The target was a DM13 domain-containing protein from Psychrosphaera. Its binding site combined a stretch of strand with neighbouring loops, presenting hydrophobic side chains, backbone groups and acidic residues to a 63-residue minibinder.

Target sequence: MNLKSFSIFMLISLISACSDGMSDSEDKISEASEDMTTEEVQLRECASSHAMVGQTGELSTLSHSVSGTATIVDDCTIEITNFNYDGGGLIVQVYAGVDENYHPPAGFAISENIFGTRFVNQTYTVQLPTDKTLDDLNGISIWCSDVGVSFGDSLFN

Starting binder: PEKYRSYLYFEGEKVDLRNFDSPEELRRYFLERAEDLSAYKLEERLEYFRNYLERKRRAAAAQ

In silico complex, binder last:
Amino acid sequence: MNLKSFSIFMLISLISACSDGMSDSEDKISEASEDMTTEEVQLRECASSHAMVGQTGELSTLSHSVSGTATIVDDCTIEITNFNYDGGGLIVQVYAGVDENYHPPAGFAISENIFGTRFVNQTYTVQLPTDKTLDDLNGISIWCSDVGVSFGDSLFN
Amino acid sequence: PEKYRSYLYFEGEKVDLRNFDSPEELRRYFLERAEDLSAYKLEERLEYFRNYLERKRRAAAAQ
């Protein structure tokens, strides 16, 4: 219907400029993007105006020893404290969803794949994708998308 | 109000775990439906089912 007038989404464009830089040295490693003043803060800055900020939930333990306390700390950031997870599964991500439905398209990923990483009473912080807000969720799950199960989840309240 | 999940998703559909009496029955169900069965995915689903059965047993014993 509408190709939209804008940069096509070759977002999968990898580190495009890297294939040719081998004839020269790398005496200046940080060259391509020397943002000298800005600290490389890739944290998405968000307000704390949403009514859900401050809500928490205790992750249930359904598989792989998942436990922890999830807290909404600002309009785009969720922090899991005392997080435990044995690293099992296949493709395992933190998913957000509504009313315990974490299956796409209603459920959506808010972390990278954490399969293979053991967490022992650690803090793990995740941020919503830029096209999502706290209006799009009321809970999270440690979700194994390859097999369609929650390893542990909670609604916020 | 029970708090154990009685389903999983397989190929976009909910599979109701209450329809299965044993891990072997569930294994057979997936073996008959999968085009190319990943042993790793199958074992993960069966482990989830065993955990479900254990949670269900504990809930029944607490009545």

The binder's first strand lay against target Gly148 and Val149, while its second helix reached from target Leu90 past Val147 to Leu62. All structures and outcomes here were computed by a predictive model, and none was confirmed by experiment. Each trial altered the baseline, meaning the best design up to that point, and every replacement was in the binder.

Trial 1 combined Tyr9Thr and Arg45Ile. Tyr9, in the first strand, touched target His103 and Trp143 and shared a backbone hydrogen bond with Gly148. Arg45, in the second helix, touched target Val147 and hydrogen-bonded to the Asp146 backbone. The variant matched the baseline in silico and was not kept. Thr9 bonded to the backbones of target Val147 and Gly148, and Ile45 still touched Val147. New hydrogen bonding may have offset the lost ring packing.

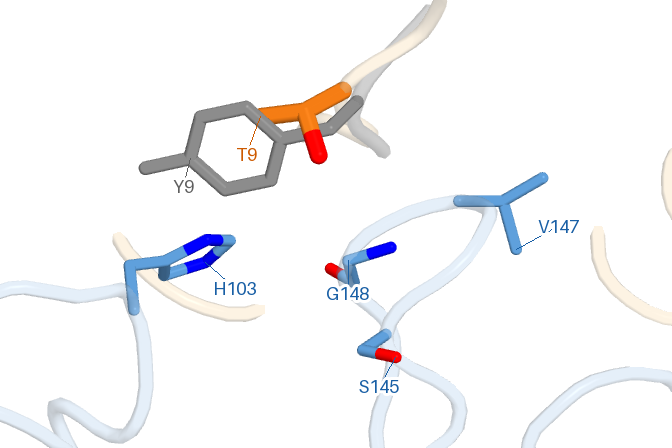
Tyr9Thr is overlaid on the new pose, with the old side chain gray, the new one orange, and target His103, Val147 and Gly148 blue. Dashes in these pictures mark polar contacts in a single prediction; the discussion ignores those that don't recur across predictions.

Trial 2 made Leu8Pro and Tyr9Gly, at strand residues that rested on target Val149 and on His103, Trp143 and Gly148, respectively. It underperformed greatly in silico, and the binder could not be placed reliably. Proline lacks a backbone NH and glycine is very flexible, so the pair probably disrupted the strand.

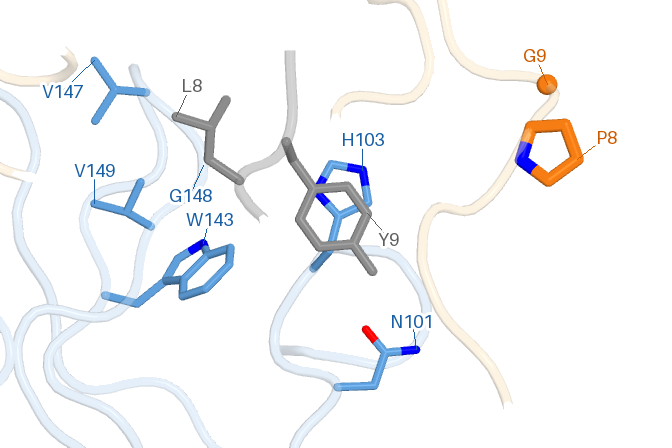
Leu8Pro and Tyr9Gly are laid onto the earlier pose near target Trp143, Gly148 and Val149.

Trial 3 paired Leu8Arg with Arg55Val. Leu8 touched target Val149, while helical Arg55 lay against target Leu62 and hydrogen-bonded to its backbone. The pair underperformed by a wide margin in silico, giving no dependable complex. Either a charge beside valine or the removal of arginine's reach could have been responsible.

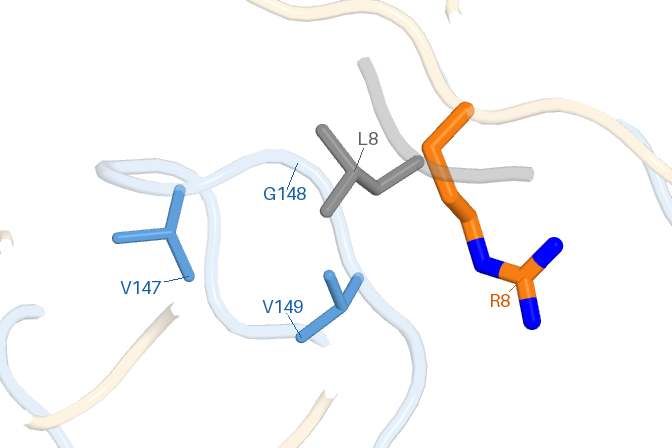
Leu8Arg is laid onto the earlier pose beside target Val147, Gly148 and Val149.

In trial 4 the replacements were Gly12Ser and Glu44Asp. Loop residue Gly12 grazed target His103, and helical Glu44 hydrogen-bonded to target His64 while touching Val147 and Phe151. In silico, this variant underperformed severely, and its placement was uncertain. Aspartate, one carbon shorter, may have fallen short of the histidine, or the loop may have needed glycine.

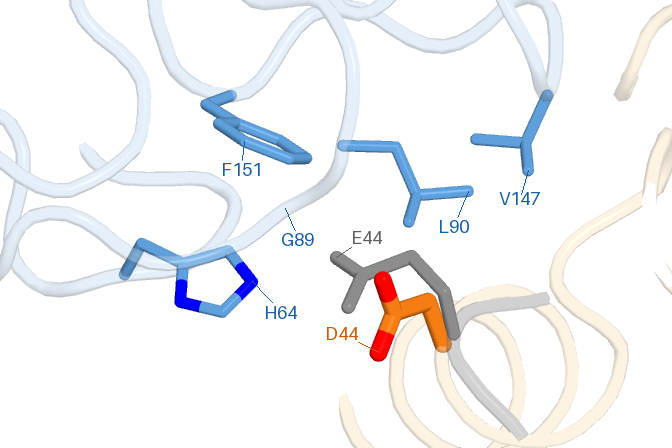
Glu44Asp is laid onto the earlier pose near target His64, Val147 and Phe151.

Trial 5 introduced Tyr4Ile and Arg5Gly in the N-terminal loop. Tyr4 had no persistent partner, whereas Arg5 formed a salt bridge with target Asp153. The variant greatly outperformed the baseline in silico and took its place. Both new residues only brushed target Leu62, but binder Lys3 now settled against Leu62 and Asp153. A less bulky, more flexible loop may have let the lysine move in.

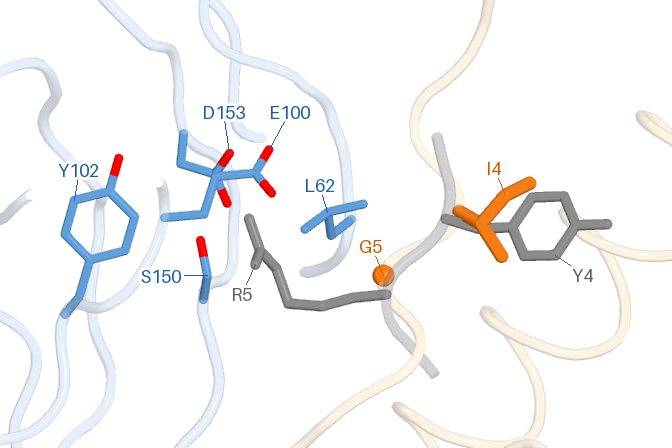
Tyr4Ile and Arg5Gly appear with target Leu62, Glu100 and Asp153.

Trial 6 tested Lys41Ala and Asn51Gln in the second helix. Lys41 contacted target Leu90, Asp146 and Val147, and Asn51 hydrogen-bonded to target Ser63. The computed result was about level, so the baseline stood. Ala41 made scant contact and Gln51 touched Ser63 without the bond. Binder Tyr48 gained contact with target Ser63 and a hydrogen bond to the Ser150 backbone, perhaps compensating.

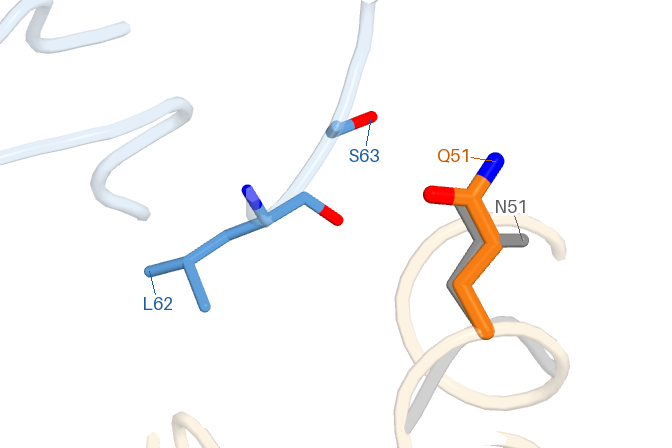
Asn51Gln is overlaid on the new pose beside target Leu62 and Ser63.

Trial 7 made Glu35Pro in a loop and Leu53Arg in the second helix, where neither original residue had lasting target contact. It roughly tied the baseline in silico and was set aside. The new side chains also stayed clear of the target, which likely explained the tie.

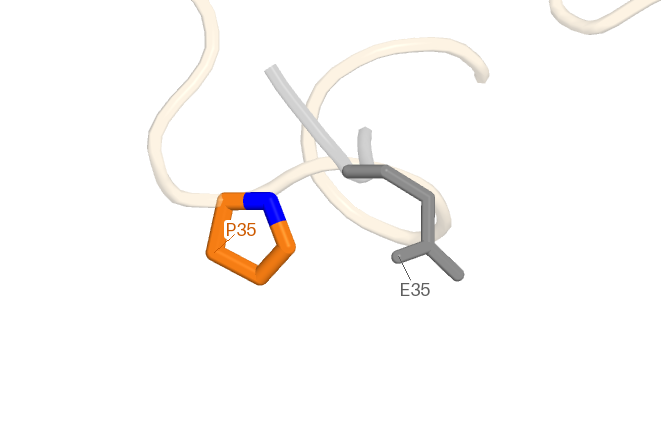
Glu35Pro is overlaid on the new pose, with no target residue close enough to draw.

Trial 8 combined Gly5Leu and Lys41Arg. Gly5 skimmed target Leu62, and Lys41 lay across target Leu90, Asp146 and Val147. The combination underperformed heavily in silico. Leu5 gained contact with target Leu62 and Glu100, and Arg41 formed a salt bridge with Asp146, but binder Lys3 lost its contact with Leu62. Leucine may have crowded the lysine aside, at a cost the added contacts did not repay.

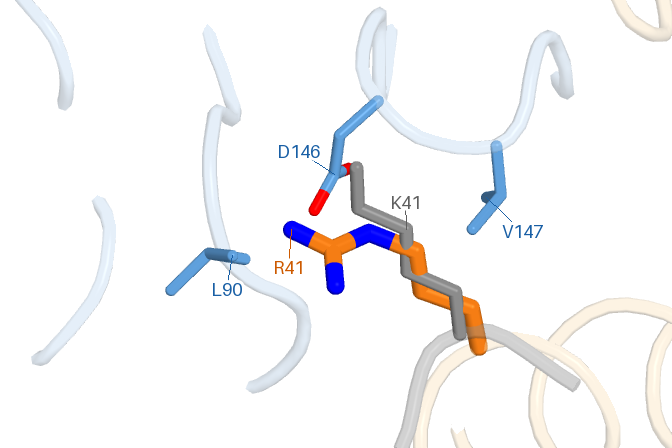
Lys41Arg appears with target Leu90, Asp146 and Val147.

Trial 9 joined Ser22Asp, at a loop position off the interface, to Lys41Ala, at the lysine touching target Leu90, Asp146 and Val147. Performance in silico was essentially unchanged, and the baseline remained. Asp22 found no partner and Ala41 only grazed Leu90 and Val147, suggesting that the lysine's contacts contributed little.

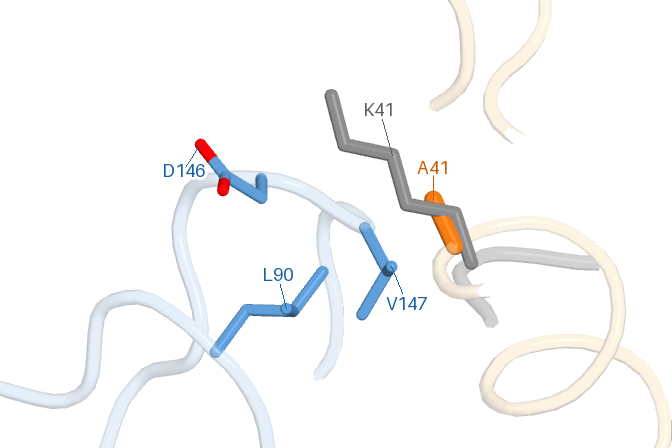
Lys41Ala is shown beside target Leu90, Asp146 and Val147.

Trial 10 made Ile4Tyr and Arg45Phe. Ile4 lightly touched target Leu62, while Arg45 engaged target Val147 and the Asp146 backbone. The variant strongly underperformed in silico, with no trustworthy binding geometry. A rigid ring may have fitted poorly at position 45, but the returning tyrosine could also have undone part of the earlier loop improvement.

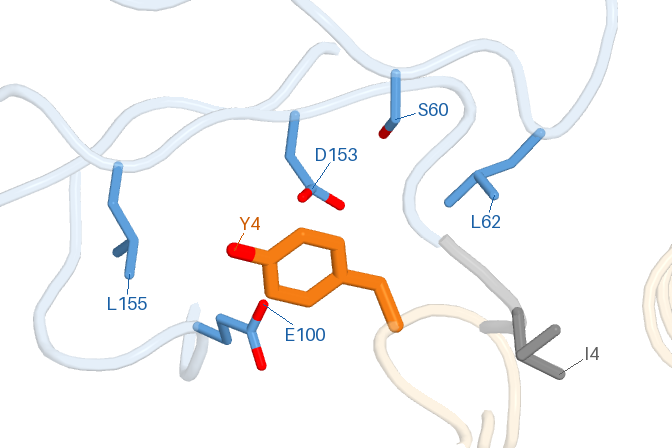
Ile4Tyr is laid onto the earlier pose near target Leu62, Glu100 and Asp153.

In trial 11, Leu8Ala and Tyr48Trp changed a strand residue and a helix residue that both leaned on target Val149. They underperformed by far in silico, leaving the binder's position unresolved. Alanine may have been too small to cover the valine, or tryptophan too large to fit beside it.

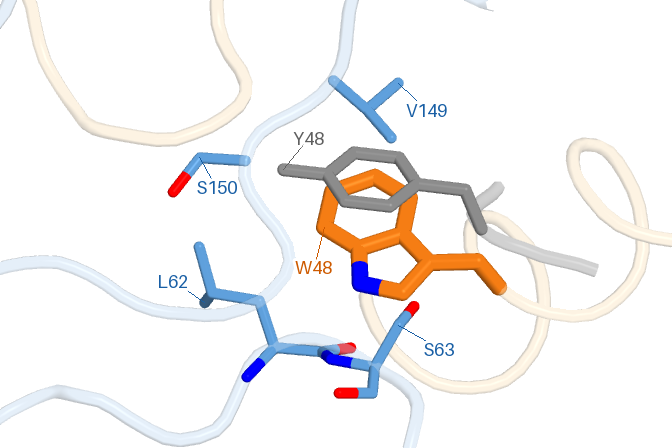
Tyr48Trp is laid onto the earlier pose near target Leu62, Ser63 and Val149.

Trial 12 applied Leu8Met and Tyr48Phe to those same partners of target Val149. This design outperformed in silico and became the baseline. Both new residues kept the valine contact and Phe48 also reached target Leu62, though binder Tyr40 lost touch with target Gly89. Flexible methionine and a ring without a hydroxyl plausibly suited this nonpolar patch, but their effects were not separated.

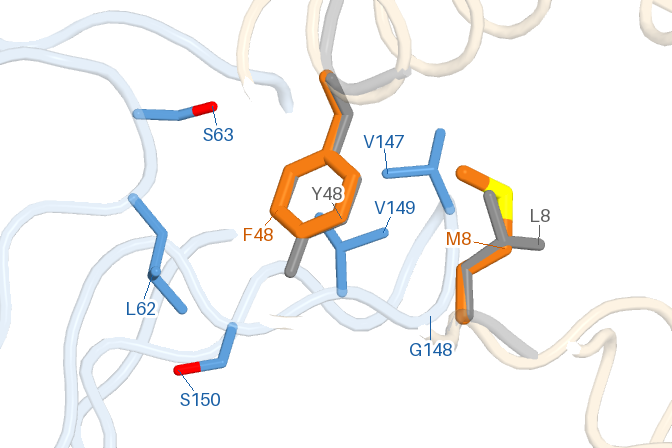
Leu8Met and Tyr48Phe appear with target Leu62, Ser63 and Val149.

Trial 13 paired Lys41Arg with Phe48Leu. Lys41 touched target Leu90, Asp146 and Val147, and Phe48 spanned target Leu62 and Val149. In silico the pair underperformed sharply, and no reliable arrangement emerged. Leucine may have failed to fill the ring's space, although Lys41Arg had now appeared in two poor variants and could have shared the blame.

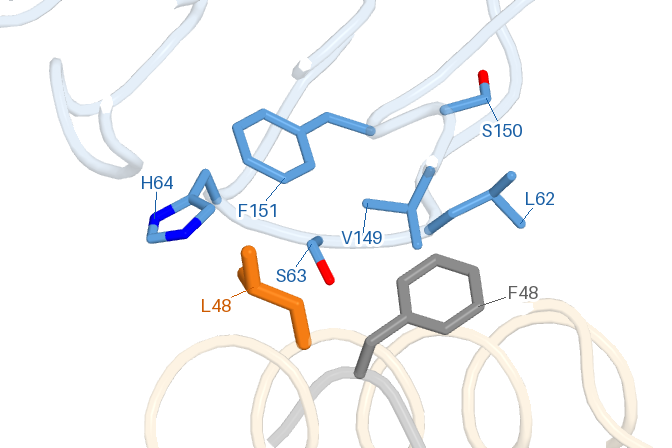
Phe48Leu is laid onto the earlier pose near target Leu62, Val149 and Phe151.

Trial 14 introduced Leu37Thr, at a loop residue without a regular target partner, and Lys41Thr, at the contact with target Leu90, Asp146 and Val147. It ran about even in silico and was not adopted. Thr37 remained unengaged and Thr41 scarcely reached Asp146 and Val147, again implying that position 41 did not need a long side chain.

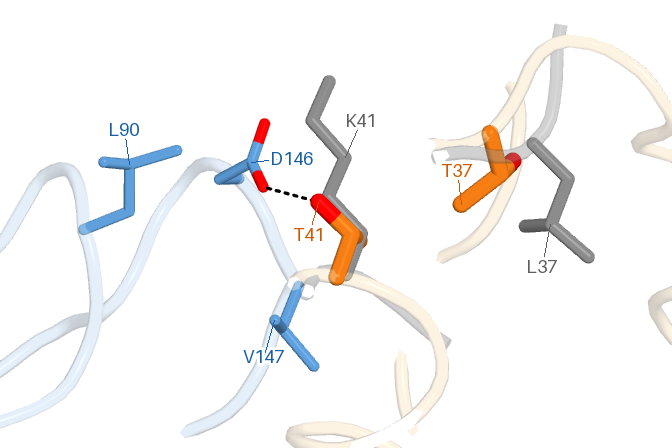
Leu37Thr and Lys41Thr are shown with target Leu90, Asp146 and Val147.

Trial 15 tested Arg45Tyr and Phe48Ser. Arg45 contacted target Val147 and the Asp146 backbone, while Phe48 covered target Leu62 and Val149. The variant underperformed the baseline greatly in silico. Tyr45 retained Val147 but lacked the hydrogen bond, and Ser48 barely reached Ser63 and Val149. Binder Lys41 and Glu44 also lost packing against target Asp146 and His64, respectively. Uncovering the hydrophobic patch probably contributed, as may the ring at position 45.

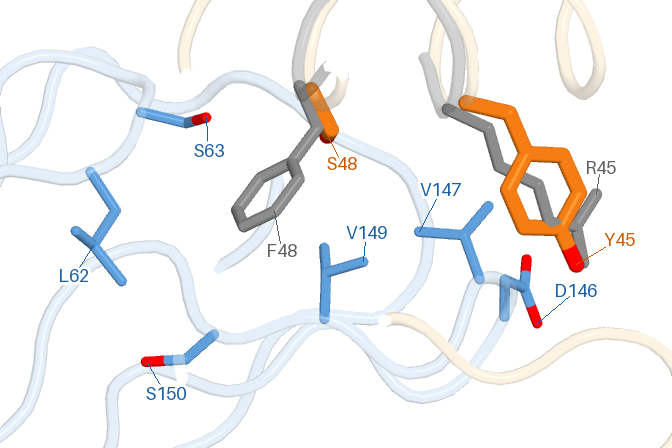
Arg45Tyr and Phe48Ser appear with target Leu62, Asp146, Val147 and Val149.

Trial 16 made Lys3Ile and Arg55Trp. Lys3 lay against target Ser60 and Leu62 and formed salt bridges with Glu100 and Asp153, while Arg55 bonded to the target Leu62 backbone. This pair underperformed drastically in silico and could not be positioned with confidence. Isoleucine cannot form salt bridges and tryptophan differs greatly from arginine in shape, so either might have removed an anchor.

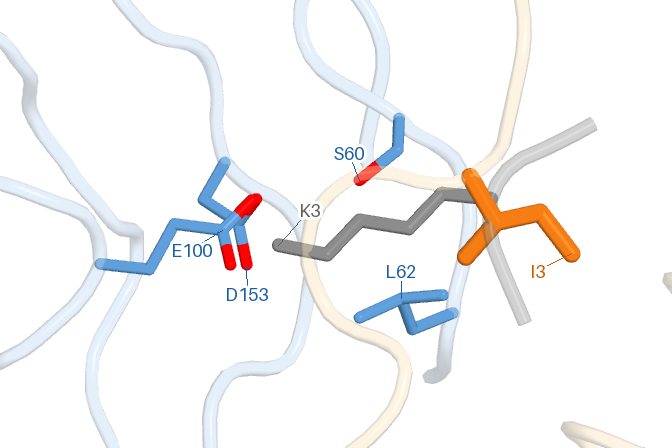
Lys3Ile is shown with target Ser60, Leu62, Glu100 and Asp153.

Trial 17 combined Ser6Gly and Glu35Pro, at loop residues that did not consistently touch the target. The variant outperformed the baseline in silico, and both replacements were kept. Neither new residue engaged the target, although binder Arg45 gained a hydrogen bond to the target Val147 backbone. The contacts did not clearly explain the gain, which may have come from altered loop conformations.

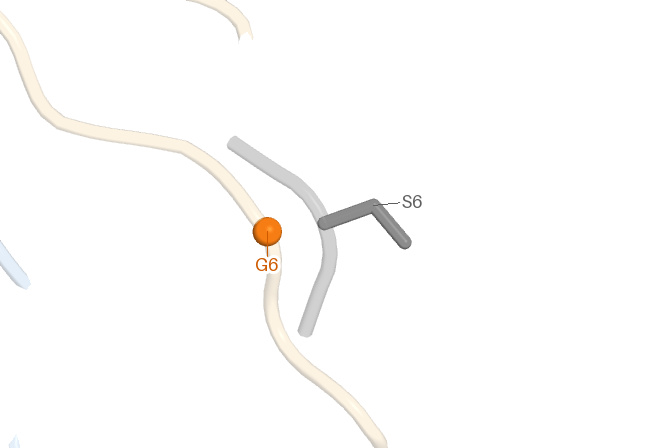
Ser6Gly is shown with no target residue close enough to draw.

The trial 17 design was the best overall and far outperformed the start in silico. It carried Tyr4Ile, Arg5Gly, Ser6Gly, Leu8Met, Glu35Pro and Tyr48Phe, and its interface was predicted with confidence.

Final binder: PEKIGGYMYFEGEKVDLRNFDSPEELRRYFLERAPDLSAYKLEERLEFFRNYLERKRRAAAAQ

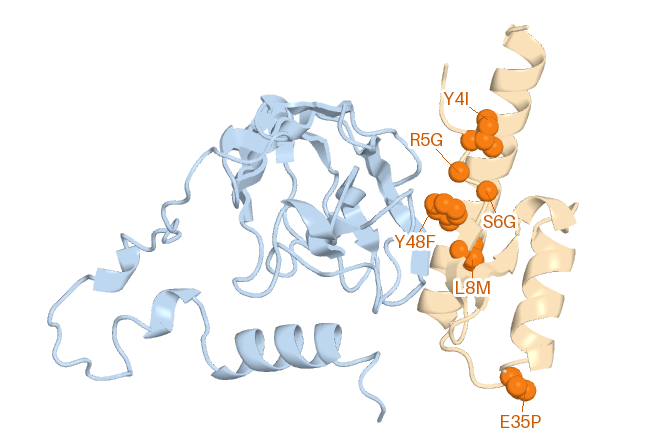
The whole final complex shows the target in pale blue and the binder in pale orange, with side chains that differ from the start as orange spheres.

Because replacements came in pairs, the preferences at single positions remained inferences. The predictions favored nonpolar cover for target Val149 and Leu62, with methionine at binder position 8 and phenylalanine at 48. They also favored an N-terminal loop with Ile4, Gly5 and Gly6, from which Lys3 reached target Glu100 and Asp153. The best design retained hydrogen bonds from binder Tyr9 to target Gly148, Glu44 to His64, Arg45 to Val147 and Arg55 to Leu62. Alanine or threonine was tolerated at binder position 41, as was threonine at 9 together with isoleucine at 45.

The predictions disfavored variants with proline, arginine or alanine at 8, glycine at 9, or tryptophan, leucine or serine at 48. They likewise argued against leucine at 5, arginine at 41, aspartate at 44, aromatic rings at 45, and hydrophobic replacements for Lys3 or Arg55.